Substitutions in a nanobody directed at a UPF0033 domain

The target is a UPF0033 domain-containing protein from Sphingomonadaceae.

Target sequence: MVSGVVRIDARGMRCPWPAVRLAKALRGGATSVTVIADDPQAPTELASVATAANAKMEIVLDEVYPTFVVTLR

Starting nanobody, numbered sequentially along the chain: QVQLQESGGGLVQPGGSLRLSCAASGSTSGINRMGWYRQAPGKQRELVAAIKRDGSPNYADSVKGRFTISRDNAKNTVYLQMNSLKPEDTAVYYCTALDTKRFRYYWGQGTQVTVSS

In silico complex, binder last:
């Protein structure tokens, strides 16, 4: 399997759906997941999923939309 | 923990101008990116403009050249100058602030902008 970036466009989704999609991608074997999300609770919820998966989350500030990159350690 | 207070909305004729302001108060030390979203009735909310702490702006294509975002870091305040307004700019405009230290995304209550004859 090629390790790959999975991209999830979750703009307009309310919590918990951005986090559910992130969790599903990680369970499916993704090693790096990029999530675009703008729900007020999304950063907190995505960070919780990343922590539970022993992954690192960073916020990409040079994107137009709020963008969160979750990478397995 | 962070409150966002918007002002400056209103009714304006096509071709007119408005200036929106939004002040952040509370635990603001982690706020890096501030900006504006808008939502028209029956539509999904969309990003209009955002500005980082260093002053670097981003704009949606639909507003480039007409809208200008700026910020005053000392006051934790972001501004949106809207020129050449069109009826399709009619929406509730929401101030946003992204706290990259605490992983929080704050949204204001919104201010109505109506562009109509």

All structures and binding changes described here are a computational model's predictions, not experimental observations.

1. The complex between the target and the N32A + N58K mutant is predicted to be tighter than that of the starting nanobody. In CDR1, alanine keeps the asparagine's contact with target L61. In CDR2, N58 lies against target V64, whereas the longer lysine reaches target D62 and hydrogen-bonds to its backbone. Framework Y37 also gains contact with target Y65. The new bond may help, but neither substitution can be credited alone. This mutant becomes the working design.

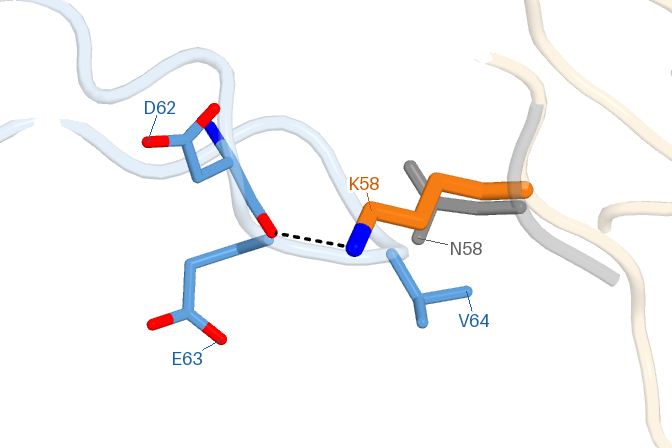
N58K near target D62, E63 and V64, with the old side chain gray, the new one orange and the target's residues blue. Dashes in these pictures mark polar contacts in a single prediction; the description keeps to bonds found in a majority of the models.

2. R33K probably makes no difference to predicted binding. In CDR1, R33 hydrogen-bonds to the backbone of target L61, E63 and V64. Lysine keeps the bonds to L61 and E63 and rests against L61, while binder K58 loses its bond to target D62. Either long, basic side chain appears able to serve this loop. R33 stays.

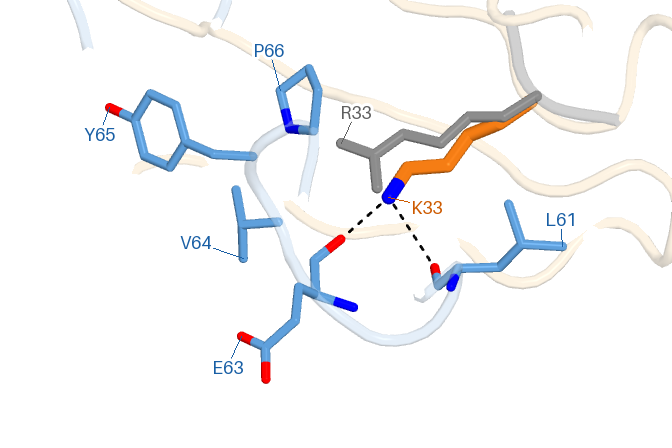
R33K beside target L61, E63, V64, Y65 and P66.

3. Mutant K58M + T100V is classified by the model as affinity-neutral. Methionine cannot form the lysine's hydrogen bond and only grazes the target loop from L61 to V64. In CDR3, valine, close to threonine in shape, preserves the contact with target I59. Either both changes are tolerated or their effects cancel. Neither is kept.

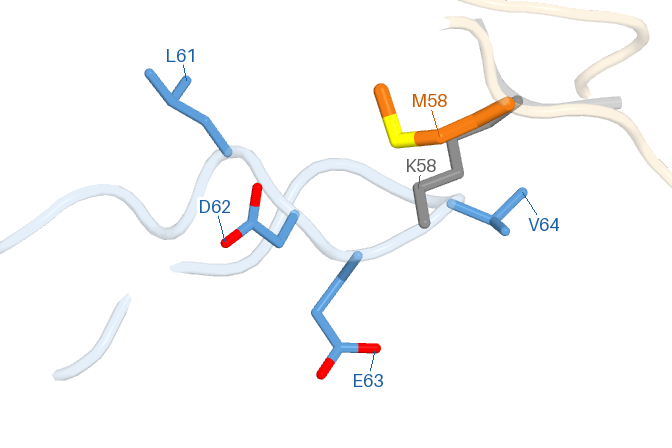
K58M beside target L61, D62, E63 and V64.

4. By the model's reckoning, the A32I mutant is a far weaker binder than the working design. Both alanine and isoleucine touch target L61, so the contacts do not explain the loss. A bulky, branched side chain may be hard to accommodate in this part of CDR1. A32 is retained.

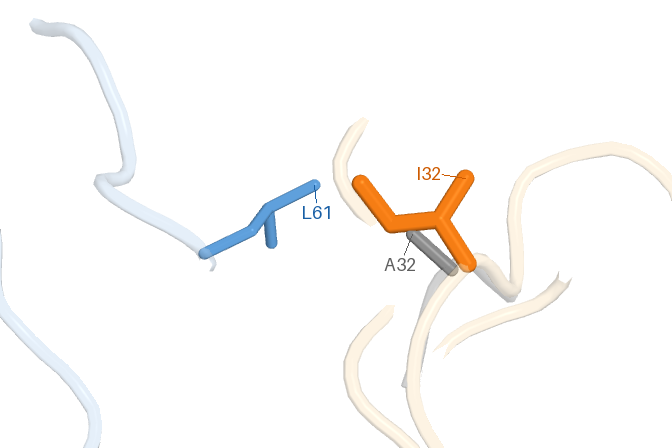
A32I next to target L61.

5. Adding K52T + L98R to the binder should make binding much weaker. In the working design, K52 of CDR2 lies along target L61 and forms a salt bridge with target D62, while L98 of CDR3 meets target I59. The mutant cannot be placed reliably on the target, so its contacts are unknown. Removing a paired charge and introducing one beside a hydrophobic residue could each be costly. Both substitutions are discarded.

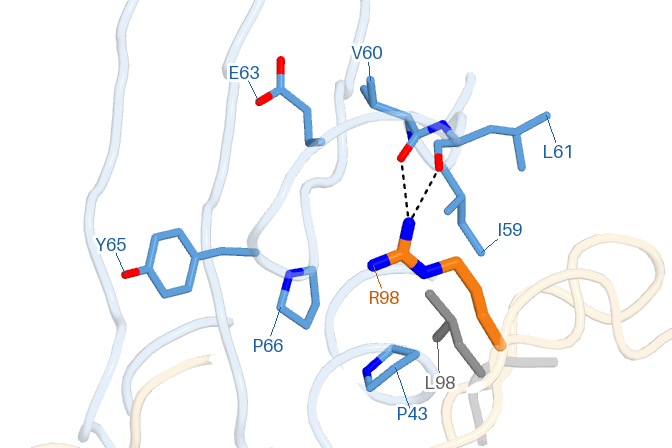
L98R with target P43, I59, L61, Y65 and P66.

6. The modelled complex between the target and the T100M mutant is far less tight than that of the working design. Threonine touches target I59, and methionine extends to target L61 as well. The added contact brings no benefit, perhaps because this site suits a short side chain. T100 stays.

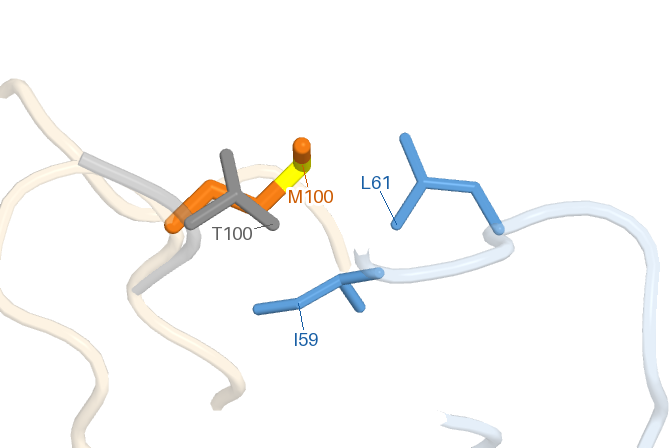
T100M beside target I59 and L61.

7. D99M + F103D probably impairs binding severely, and the model finds no dependable arrangement for the complex. In CDR3, D99 only brushes target I59, but F103 sits among target P43, A47, M57 and I59, with its backbone hydrogen-bonded to target T44. Replacing a ring with a carboxylate in these nonpolar surroundings is a plausible cause, although D99M may contribute. The pair is rejected.

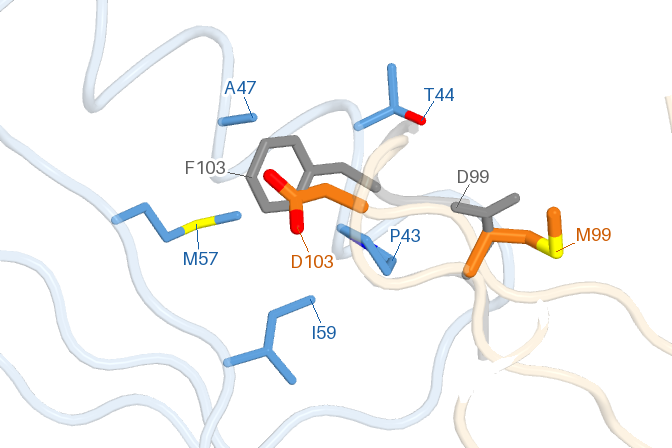
F103D and D99M, laid onto the earlier design's pose, with target P43, T44, A47, M57 and I59.

8. Mutant Y105F is classified as affinity-neutral in the prediction. At this CDR3 position, phenylalanine meets target D38, P40, P43 and P66 just as tyrosine does. The ring, well suited to lying against prolines, seems to matter more than the hydroxyl. The working design is unchanged.

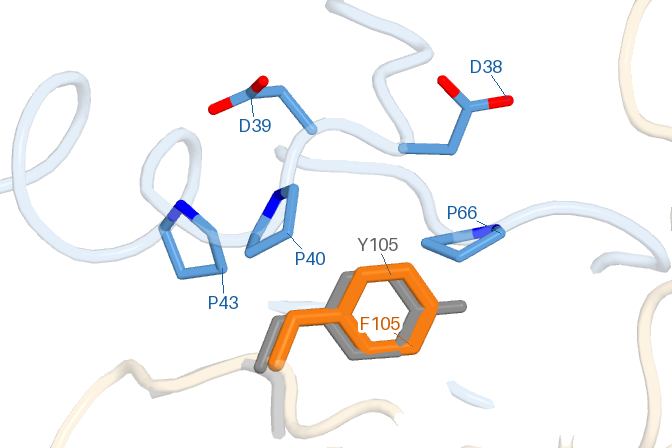
Y105F among target D38, D39, P40, P43 and P66.

9. By the model's reckoning, the F103W mutant is as good a binder as the working design. Tryptophan keeps the contacts with target P43, A47, M57 and I59, and the backbone bonds to target T44 persist. The site apparently accepts a larger ring but offers it no new partner. F103 stays.

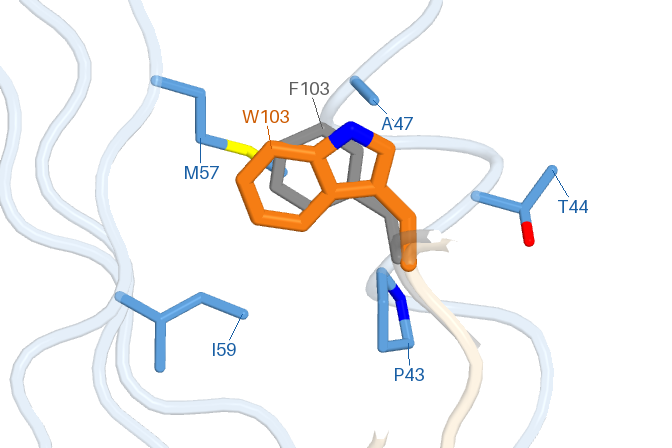
F103W among target P43, T44, A47, M57 and I59.

10. Adding L98R alone should make binding far weaker. Leucine provides a hydrophobic partner for target I59; with arginine, the binder's position on the target becomes uncertain. A long, charged side chain is presumably ill suited to this nonpolar spot. L98R could therefore account for the loss in mutant 5, leaving the effect of K52T unknown. L98 is retained.

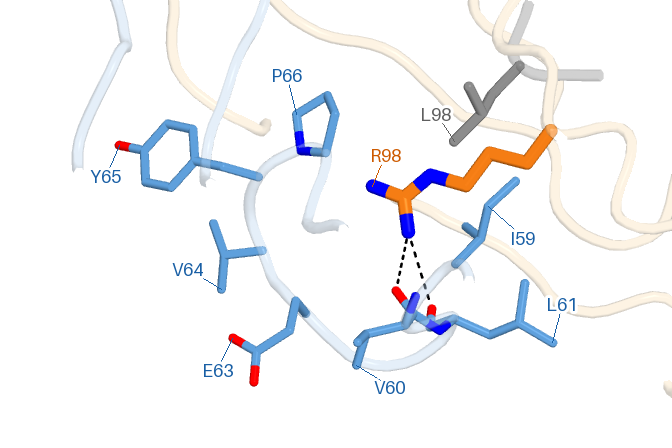
L98R with target I59, V60, L61, Y65 and P66.

11. The complex between the target and the R104K mutant is predicted to be as tight as that of the working design. Both side chains make only glancing contact with target P43 and T44. Exchanging one positive residue for another at this lightly engaged CDR3 position would be expected to matter little. R104 stays.

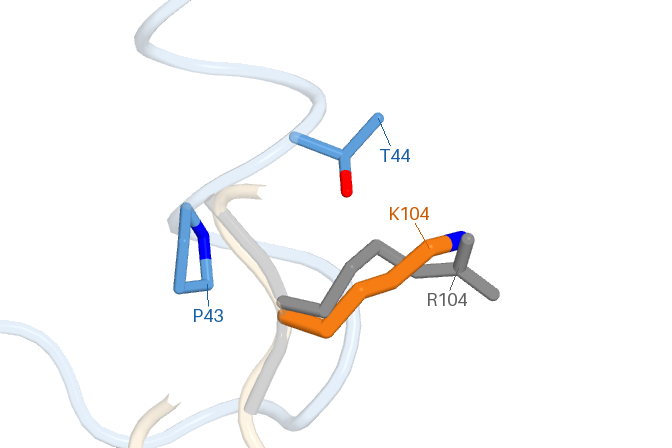
R104K near target P43 and T44.

12. K52Y probably impairs binding greatly, and no trustworthy model of the complex emerges. Lysine offers a flexible hydrocarbon stem to target L61 and a positive tip to target D62. Tyrosine cannot form that salt bridge, and its rigid ring may fit poorly against the loop. K52 is kept.

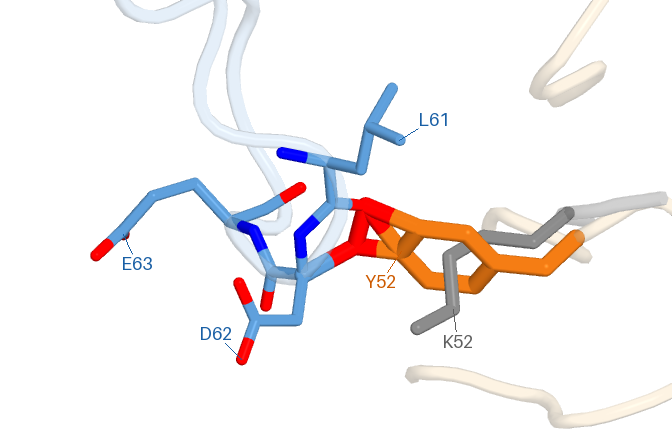
K52Y beside target L61, D62 and E63.

13. Mutant R33L + K58L is classified by the model as affinity-reducing. L33 touches target L61 and P66 but gives up the arginine's hydrogen bonds, and L58 loses the bond to target D62 and scarcely reaches the loop. Elsewhere, binder K52 bonds to the backbone of target L61 and binder L98 meets target P66, while binder A32 leaves L61. These exchanges seem not to repay the loss of both donors, though the cost cannot be divided between them. Neither leucine is adopted.

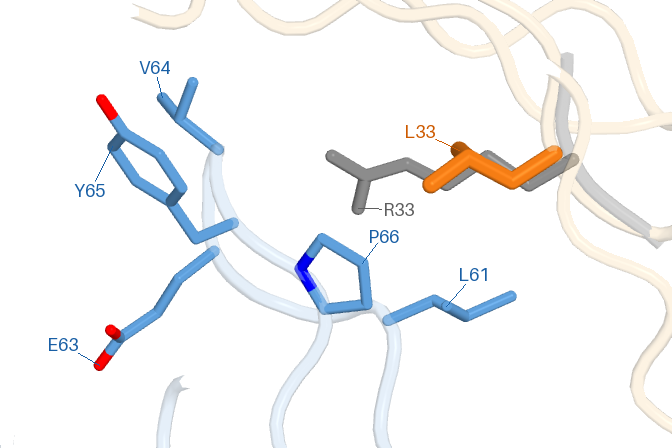
R33L beside target L61, E63, V64, Y65 and P66.

14. By the model's reckoning, the T100L mutant is a weaker binder than the working design. Like methionine, leucine reaches target L61 as well as I59, and binder R104 and Y105 gain hydrogen bonds to the backbone of target P40. The extra contacts do not explain a loss, but the pattern suggests a size limit: valine appears tolerated, whereas both longer side chains fare worse. T100 remains.

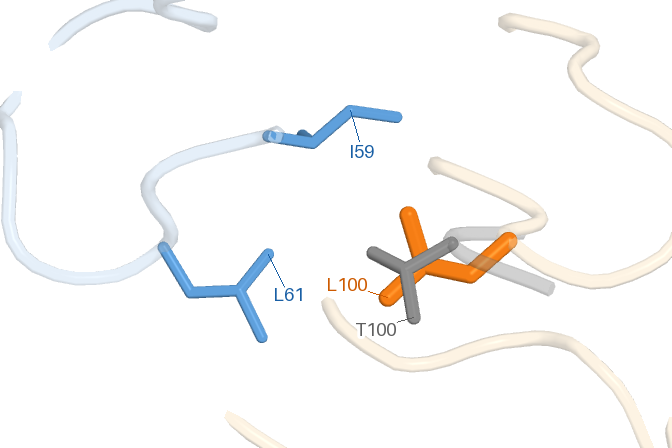
T100L beside target I59 and L61.

15. Adding Y105W to the binder should make binding much tighter. Tryptophan retains the contacts with target D38, P43 and P66, gives up P40 and reaches target F68. Binder R33 and L98 now touch target P66, and binder K58 touches target V64. The contacts of binder A32 with target L61 and binder Y37 with target D38 disappear, as does the K52 salt bridge. The broader ring probably fills this site more completely, outweighing those losses. This mutant becomes the working design.

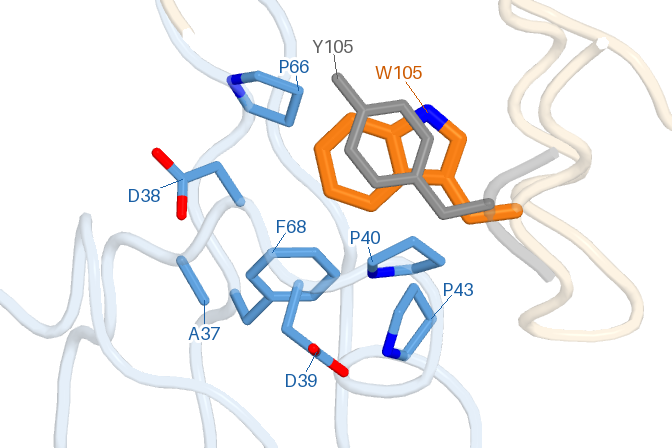
Y105W among target D38, P40, P43, P66 and F68.

16. The complex between the target and the F103Y + W105G mutant is predicted to be far less tight than that of the working design. Y103 keeps the phenylalanine's contacts, but G105 surrenders all the tryptophan's packing and makes only a backbone hydrogen bond with target P40. The contacts lost in mutant 15 return, while binder R33, K58 and L98 lose packing against target P66, V64 and I59, respectively. The missing ring is the likelier cause, although the substitutions are not tested separately. Both are discarded.

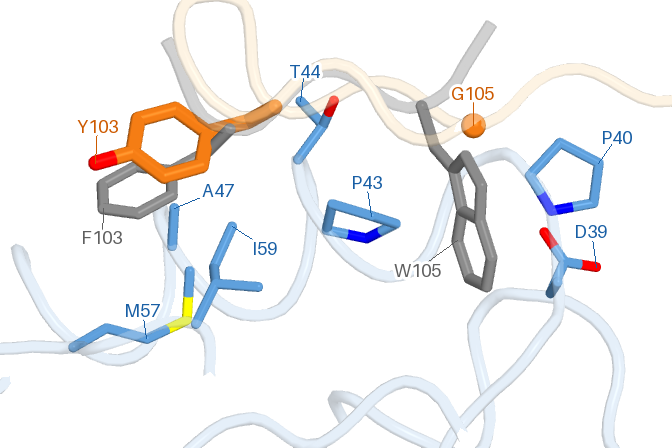
F103Y and W105G with target P40, P43, T44, A47, M57 and I59.

17. A32L + T100S probably impairs binding severely, and the model cannot settle on a bound arrangement. In the working design, A32 is at the fringe of target L61 and T100 rests against target I59. Leucine adds bulk where isoleucine is unfavorable, and serine removes a methyl group beside a hydrophobic partner. Either could be responsible, and neither is kept.

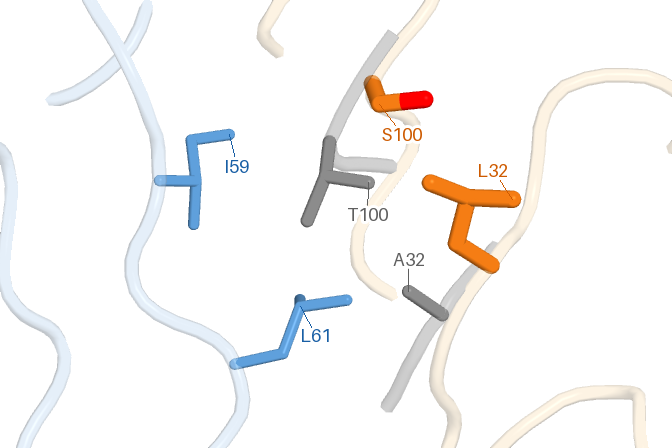
T100S and A32L near target I59 and L61.

The best design overall carries N32A + N58K + Y105W. It is predicted to bind far more tightly than the starting nanobody, and its interface is modelled with confidence.

Final sequence: QVQLQESGGGLVQPGGSLRLSCAASGSTSGIARMGWYRQAPGKQRELVAAIKRDGSPKYADSVKGRFTISRDNAKNTVYLQMNSLKPEDTAVYYCTALDTKRFRWYWGQGTQVTVSS

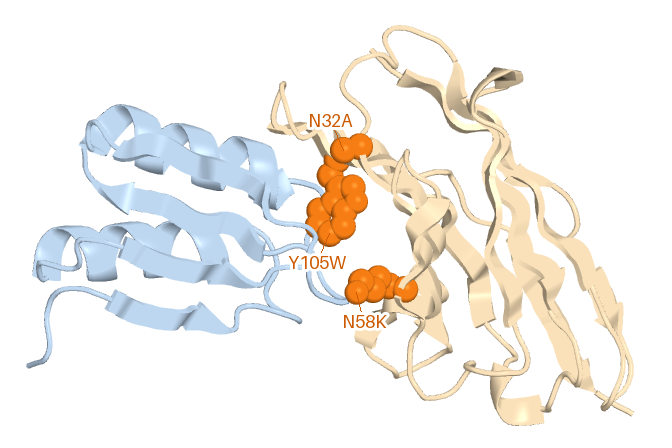
The final complex, with the target pale blue, the binder pale orange and the side chains that differ from the start shown as orange spheres.

The predictions favor a binder that covers the target's nonpolar surface with CDR3. Binder position 105 does best with tryptophan, which spans target D38, P43, P66 and F68. Position 103 suits phenylalanine or tryptophan among target P43, A47, M57 and I59, with its backbone bonded to target T44. Against target I59, the model favors leucine at binder position 98 and a compact residue at 100, threonine or probably valine.

Along the target loop from L61 to V64, the predictions favor long, basic side chains: arginine or lysine at binder position 33 to bond with the backbone, and lysine at 52 against L61. Lysine at 58 is compatible but may not be essential. Binder framework residues Y37, R45, L47 and W107, never varied here, complete the modelled interface around target D38 to P40, V64 and Y65.

The changes to avoid in the binder, on these predictions, are branched bulk at 32, tyrosine at 52, arginine at 98, longer side chains at 100 and replacing both donors at 33 and 58 with leucine. Removing the ring at 103 or 105 also looks costly, although each removal is seen only alongside another substitution.